# Side-chain mutations in a nanobody against a SET domain-containing protein

Our target was a SET domain-containing protein.

Target sequence: MYRPLPDGLTIKESNVQGLGLFATKDFDADIVLGIVHIQNKNFPHGYIRTALGAFYNHSEDPNCVNVKGFWHQLPVCYLKTIRTIKAGEELTAKYTLYKDFKE

Starting nanobody, numbered sequentially rather than by an antibody scheme: QWQLVESGGGLVQAGGSLRLSCTASGFTFSDYDMGWYRQTAGNEREWVALITTLGIPWYADSVKGRFTISRDNAKNTVYLQMNSLKPEDTAVYYCTAWRYDEPRRWLTTYWGQGTPVTVSS

Co-folded model of the target and the binder:
Amino acid sequence: MYRPLPDGLTIKESNVQGLGLFATKDFDADIVLGIVHIQNKNFPHGYIRTALGAFYNHSEDPNCVNVKGFWHQLPVCYLKTIRTIKAGEELTAKYTLYKDFKE
Amino acid sequence: QWQLVESGGGLVQAGGSLRLSCTASGFTFSDYDMGWYRQTAGNEREWVALITTLGIPWYADSVKGRFTISRDNAKNTVYLQMNSLKPEDTAVYYCTAWRYDEPRRWLTTYWGQGTPVTVSS
Repeated sequence: MYRPLPDGLTIKESNVQGLGLFATKDFDADIVLGIVHIQNKNFPHGYIRTALGAFYNHSEDPNCVNVKGFWHQLPVCYLKTIRTIKAGEELTAKYTLYKDFKE
Repeated sequence: QWQLVESGGGLVQAGGSLRLSCTASGFTFSDYDMGWYRQTAGNEREWVALITTLGIPWYADSVKGRFTISRDNAKNTVYLQMNSLKPEDTAVYYCTAWRYDEPRRWLTTYWGQGTPVTVSS
């Protein structure tokens, strides 16, 4: 069965901006939540944005970070926690100025 | 314990070449994706080139066509061949190894100590 969001994550109205990504369970620090972008030069902007990638919001004091890596030999960007996350918290990352992941 | 040992950095004139090496021990090298990042003073580390366990490379736009990443699993070594060097390539270059354990959502990441590269005009 296809799951557009990884287990333990949901979409709700954000208190600060539109819709946001929220934890439904606790996460430890340094846990990969899922893939936000898959690099592919045949798509607009050179990447495919996943459902996870479409819903997290920017913060200057984030609890997550984007990390480049690979999934089955494909270049991807992961969303990873940088501290313990409690159920009910909004998940955010700082948008970067790196060309490949500029929003 | 695990170890990443970089070598090959130094001083080179613009237009020149350097070859960086990073030799790994203490983990199964062929299970890890490898790569190079670089860092200038006052800035975040910047990705340069990454290579999968099967040898598929991925380059930052700023180095495409000038740099080549390769790996030799028999020697537990990843290489970065840097050609047509520019002063903008001056940085500390870091070797990195990482492995994604998808069922556990765990990303193991190792970093070397860095090797400085200076490109003079």

All the structures and binding effects here were computed, and none was measured.

## Round 1: I56->G

The I56->G variant was predicted to bind more weakly than the starting design, which remained the incumbent. In the binder's CDR2, I56 had rested against target Q73. Glycine removed that side chain, and the model found no reliable placement for the binder, so the contact may have mattered in this background.

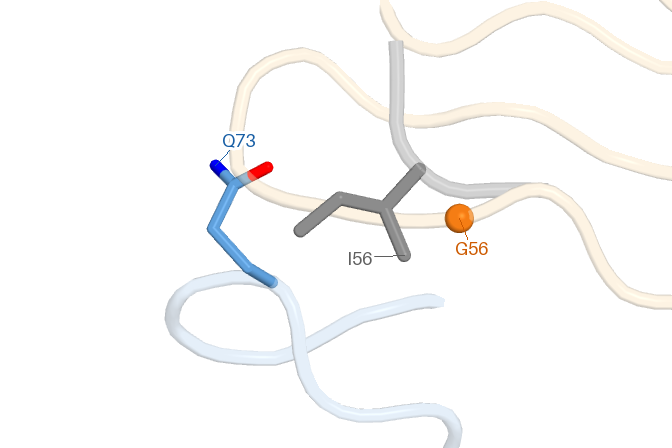
I56->G overlaid on the earlier pose, with the old side chain in gray, the new residue in orange and target Q73 in blue. Here and below, any dashes link polar atoms that lie close in one sampled model; some don't hold up in repeat predictions, and the text doesn't count them.

## Round 2: W98->F

For the W98->F variant, predicted binding strength grew sharply, and it became the incumbent. Both rings at this CDR3 position lay against target G69 and F70. Further along the loop, binder R105 traded its packing against target V32 for hydrogen bonds to the backbone of V32 and L33. Perhaps the smaller ring let CDR3 settle more comfortably.

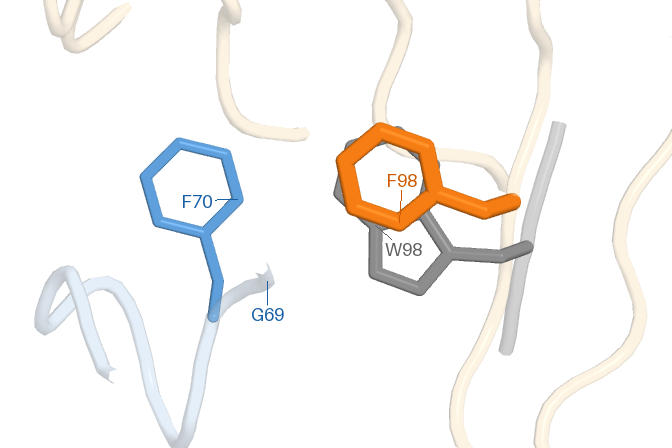
W98->F beside target G69 and F70.

## Round 3: D33->F

D33->F was expected to weaken binding greatly and was dropped. The binder's D33, in CDR1, had sat against target F70. You might imagine two phenylalanines pairing well, but no dependable complex emerged, which suggests that the spot suited something small or polar.

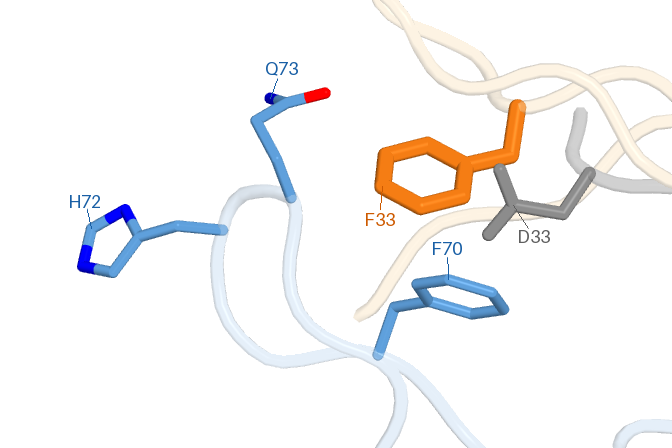
D33->F with target F70, H72 and Q73.

## Round 4: T52->N

T52->N against the incumbent was roughly a tie in predicted binding, so threonine stayed. In CDR2, T52 had touched target F70 and Q73 and hydrogen-bonded to Q73. Asparagine kept only the F70 contact, and binder T53 also lost its bond to Q73. A new salt bridge between binder E44 and target K94 may have offset those losses.

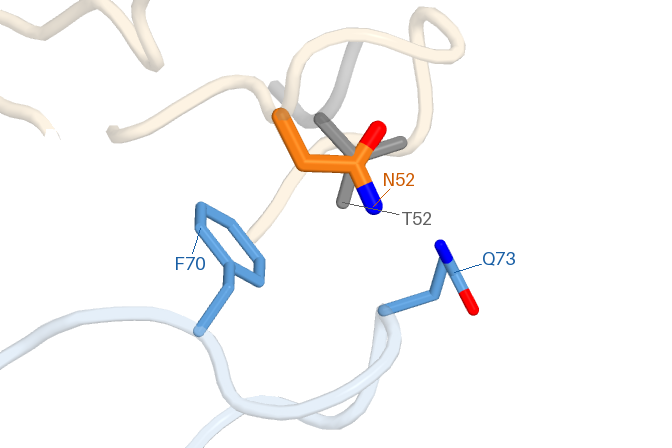
T52->N next to target F70 and Q73.

## Round 5: E102->Y

So here's the deal with E102->Y: it was modelled to bind far worse, and it was discarded. E102 in CDR3 had made a hydrogen bond to target W71. With tyrosine, the binder's position became uncertain. Tyrosine can hydrogen-bond too, but its bulky ring probably could not reproduce the carboxylate's geometry.

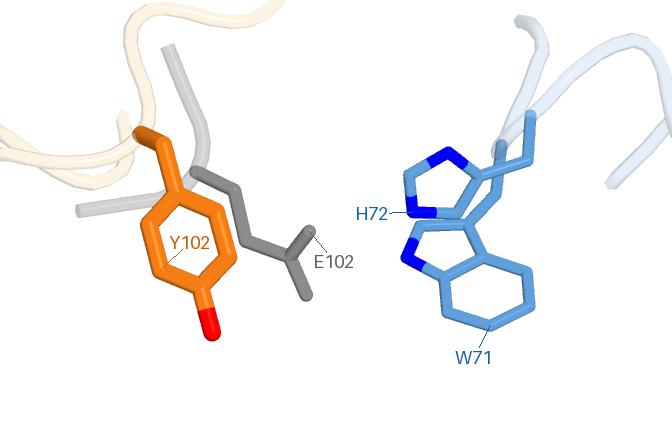
E102->Y superimposed on the earlier pose, near target W71 and H72.

## Round 6: L107->F

Carrying L107->F, the binder was predicted to bind much worse than the incumbent, so leucine remained. This CDR3 side chain had met target V67, a natural pairing of aliphatic groups. Phenylalanine is also hydrophobic, yet it gave no convincing bound arrangement, so shape presumably counted as well.

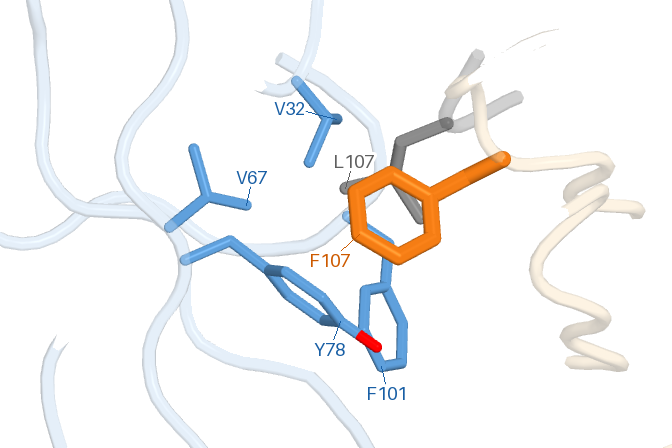
L107->F among target V32, V67, Y78 and F101.

## Round 7: I56->G

The I56->G variant, now built with F98 in the binder, was predicted to bind more strongly than the incumbent and replaced it. Isoleucine had leaned on target Q73, while glycine only grazed target F70. Those contacts don't explain the gain, though a more flexible CDR2 might have helped. Notice that the same mutation lost in round 1: its effect depended on the residue at binder position 98.

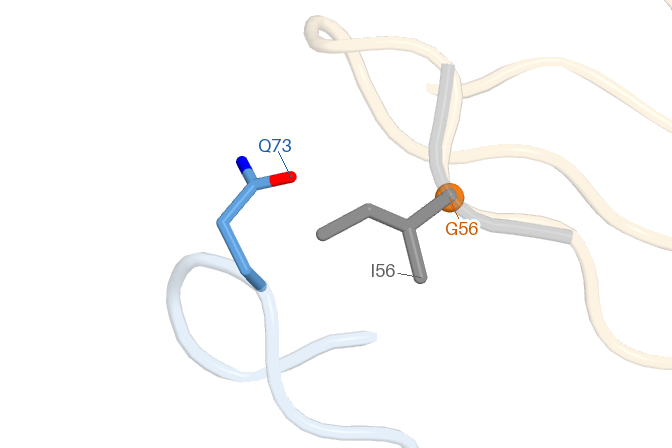
I56->G alongside target Q73.

## Round 8: R105->N

With R105->N, computed binding strength shrank dramatically, and the incumbent held. R105 in CDR3 had lain against target I31 and shared a backbone-to-backbone hydrogen bond with V32, although it sat near the positive charge of target K25. Asparagine removed that possible repulsion but left no trustworthy pose. Arginine's reach may have been worth more than its charge cost.

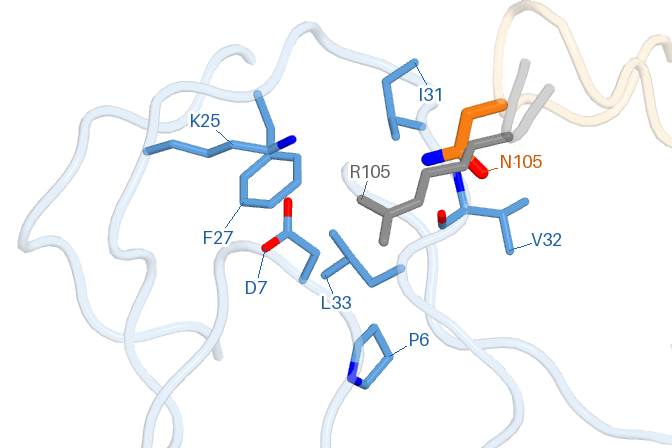
R105->N placed on the earlier pose, with target residues including K25, I31, V32 and L33.

## Round 9: L54->I

L54->I was expected to weaken binding severely and was not kept. L54 in CDR2 had pressed against target Q73, and with isoleucine the model could not seat the binder reliably. These residues are isomers, so moving the branch closer to the backbone may have been enough to disturb the loop.

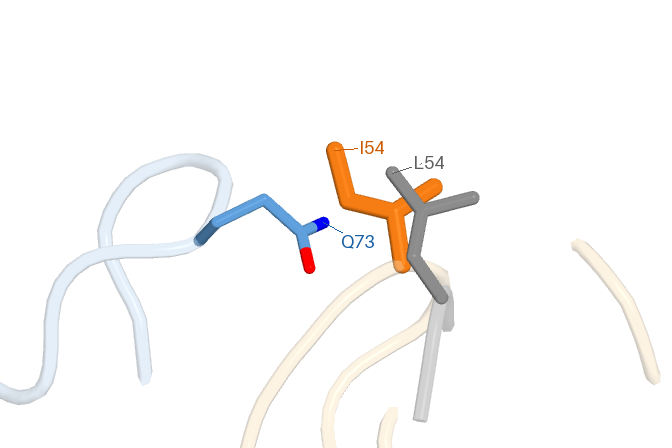
L54->I overlaid on the earlier pose beside target Q73.

## Round 10: F98->Y

Between F98->Y and the incumbent, the predicted binding advantage went to the incumbent. The CDR3 phenylalanine had covered target G69 and F70, whereas tyrosine merely brushed K68. Together with the tryptophan result, that suggests a site suited to a compact ring without a polar group.

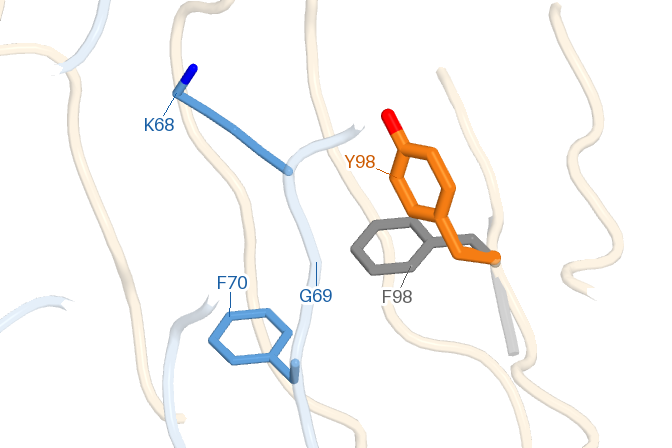
F98->Y with target K68, G69 and F70.

## Round 11: D33->I

The story with D33->I was much poorer predicted binding, so aspartate stayed. Its CDR1 contact with target F70 gave way to a complex too uncertain to interpret. Aromatic and aliphatic replacements had now both lost here, hinting that aspartate's size or polarity mattered.

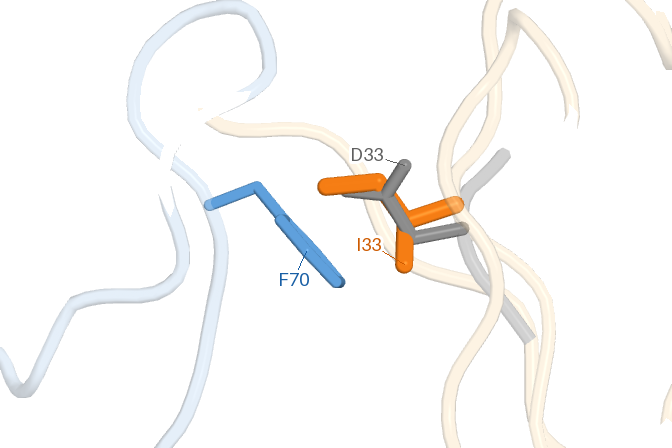
D33->I next to target F70.

## Round 12: R105->Y

Carrying R105->Y, the nanobody bound far worse in the model, and the mutation was set aside. The CDR3 arginine had engaged target I31 and the backbone of V32, while tyrosine yielded no credible pose. Apparently a large side chain alone could not stand in for a flexible one with a charged tip.

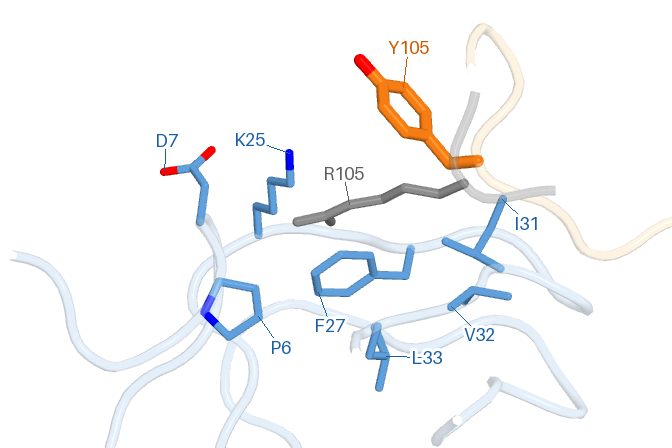
R105->Y superimposed on the earlier pose, near target K25, F27, I31 and V32.

## Round 13: W106->R

The W106->R variant was predicted to show stronger binding and took over as the incumbent. In CDR3, tryptophan had simply rested on target D30. Arginine formed a salt bridge with D30, hydrogen-bonded to the backbone of target A29 and D30, and lay against I31. A positive hydrogen-bond donor complements an acidic loop with available carbonyls, which plausibly explains the gain.

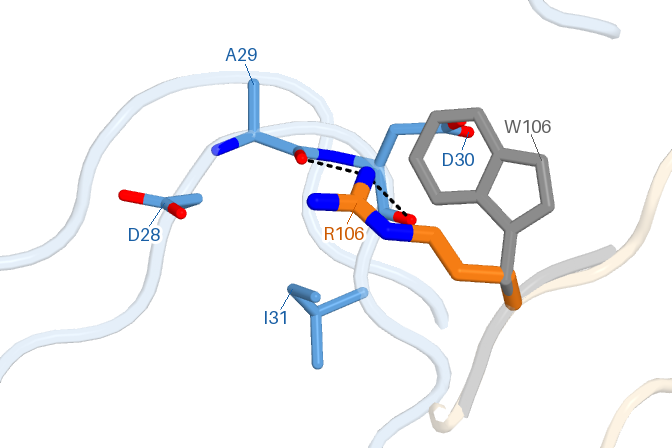
W106->R with target D28, A29, D30 and I31.

## Round 14: W58->Y

For W58->Y, modelled binding strength fell steeply, so tryptophan was retained. W58 in CDR2 had spread across target Q39, K68, F70, P75 and V76. Tyrosine kept only F70 and P75 of those, adding a hydrogen bond to the backbone of target Q73, while binder R105 picked up packing against target V32. Those additions seemingly could not replace the broad indole surface.

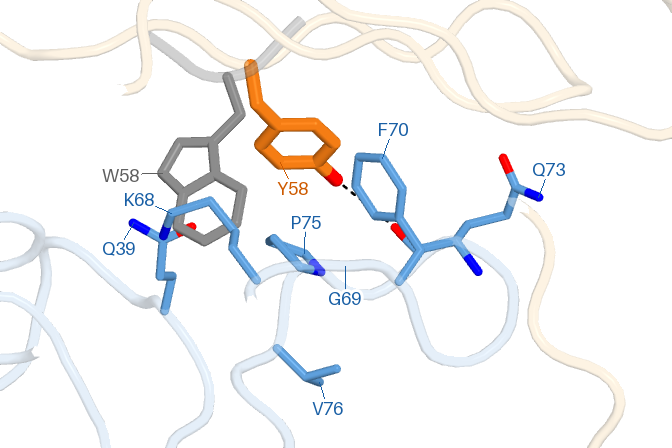
W58->Y among target residues including Q39, K68, F70, Q73, P75 and V76.

## Round 15: Y100->L

Y100->L was expected to leave binding about as it was, and the incumbent stood. Y100 in CDR3 had contacted target V32, W71 and Y78. Leucine gave up W71 but held the others, so hydrophobic contact with V32 and Y78 may have been this position's main job.

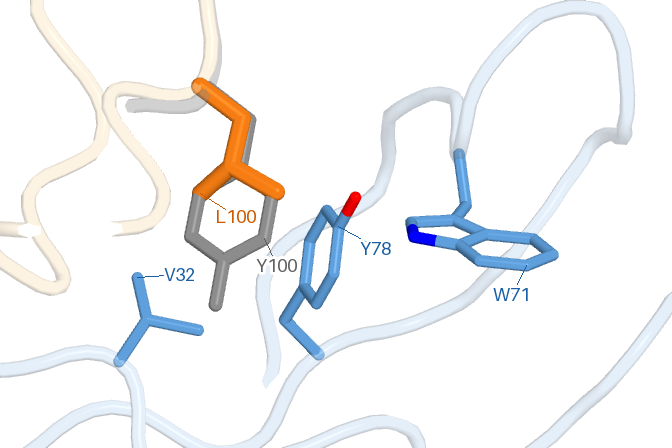
Y100->L beside target V32, W71 and Y78.

## Round 16: T52->F

T52->F versus the incumbent went to the incumbent, by a wide margin in predicted binding. The CDR2 threonine had fitted against target F70 and Q73, with a hydrogen bond to the latter. Phenylalanine left the binding mode unresolved. Since asparagine had been tolerated without that bond, bulk was the likelier problem.

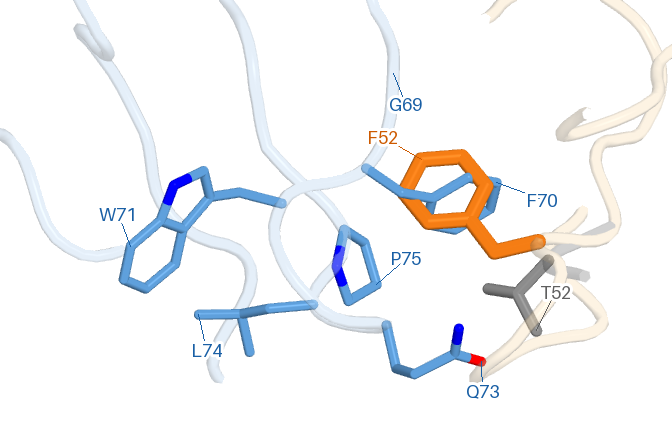
T52->F placed on the earlier pose, near target F70, W71, Q73 and P75.

## Round 17: L107->S

Here's how L107->S went: computed binding was far worse, and it was rejected. Leucine's contact from CDR3 to target V67 gave way to an unreliable pose. Small, polar serine had now lost along with larger phenylalanine, pointing toward a need for a medium-sized aliphatic side chain.

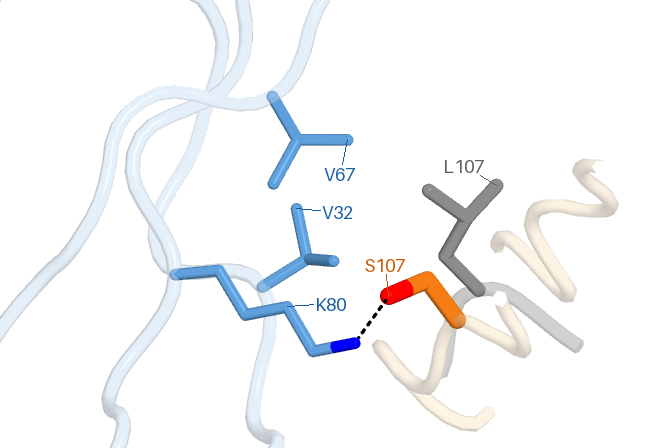
L107->S with target V32, V67 and K80.

## Round 18: R105->V

With R105->V, the binder was predicted to bind much more weakly, so arginine stayed. In this incumbent's CDR3, R105 had touched target I31, paired its backbone with V32 and made further hydrogen bonds to the backbone of V32 and L33. Valine produced no well-defined complex. Like asparagine and tyrosine, it lacks the long chain and guanidinium tip that this site seemed to favor.

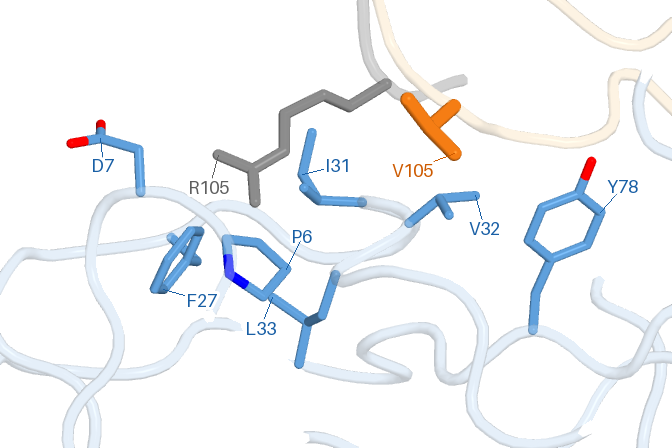
R105->V overlaid on the earlier pose, with target residues including I31, V32 and L33.

## Round 19: L50->Y

The L50->Y variant was expected to show far weaker binding than the incumbent and was not carried forward. At this CDR2 position, both leucine and tyrosine met target K68 and F70. Elsewhere, binder W58 lost touch with target K68, and binder L107 gained contacts with target V32 and Y78. The larger ring may have displaced its neighbors, but the contacts don't account for so large a drop.

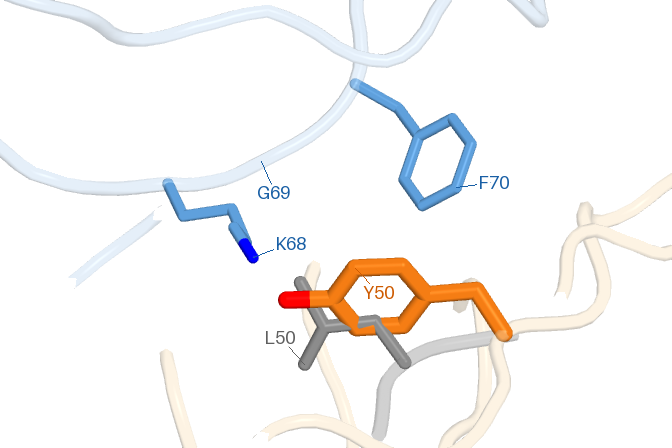
L50->Y next to target K68, G69 and F70.

## The resulting design

The best design overall carried I56->G + W98->F + W106->R. Its predicted binding was far better than that of the starting nanobody, and its interface was modelled with confidence.

Final sequence: QWQLVESGGGLVQAGGSLRLSCTASGFTFSDYDMGWYRQTAGNEREWVALITTLGGPWYADSVKGRFTISRDNAKNTVYLQMNSLKPEDTAVYYCTAFRYDEPRRRLTTYWGQGTPVTVSS

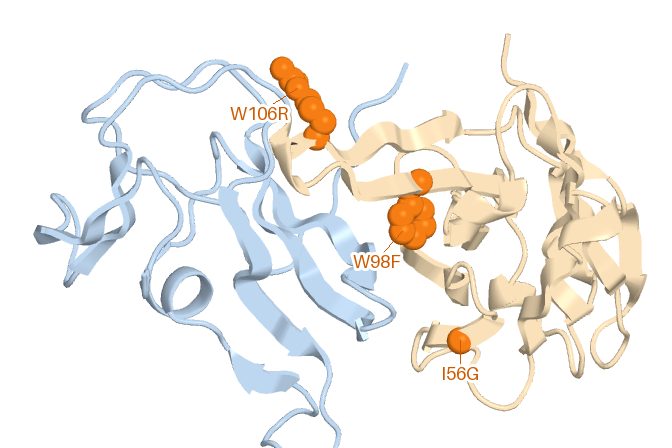
The whole final complex, with the target in pale blue, the binder in pale orange and the side chains that differ from the start as orange spheres.

## What this target wanted from a binder

The predictions favored a close hydrophobic fit around target K68, G69 and F70. On the binder, that meant phenylalanine at 98, a broad tryptophan at 58 and leucine at 50, with another leucine at 107 against target V67. Binder position 100 accepted either tyrosine or leucine.

They also favored keeping the binder's small, polar D33 and T52 beside target F70, its L54 against Q73, and its E102 hydrogen-bonded to W71. Along target A29 to L33, they preferred arginines at binder positions 105 and 106, both bonding to the backbone and the latter pairing with target D30. Glycine at binder position 56 helped only once F98 was in place.

And what should you avoid in the binder? The predictions argued against aromatic rings at 50, 52, 102 and 107, larger hydrophobic residues at 33, and tryptophan or tyrosine at 98. They likewise disfavored a smaller ring at 58, serine at 107, every replacement tried for R105, and even the modest switch to isoleucine at 54.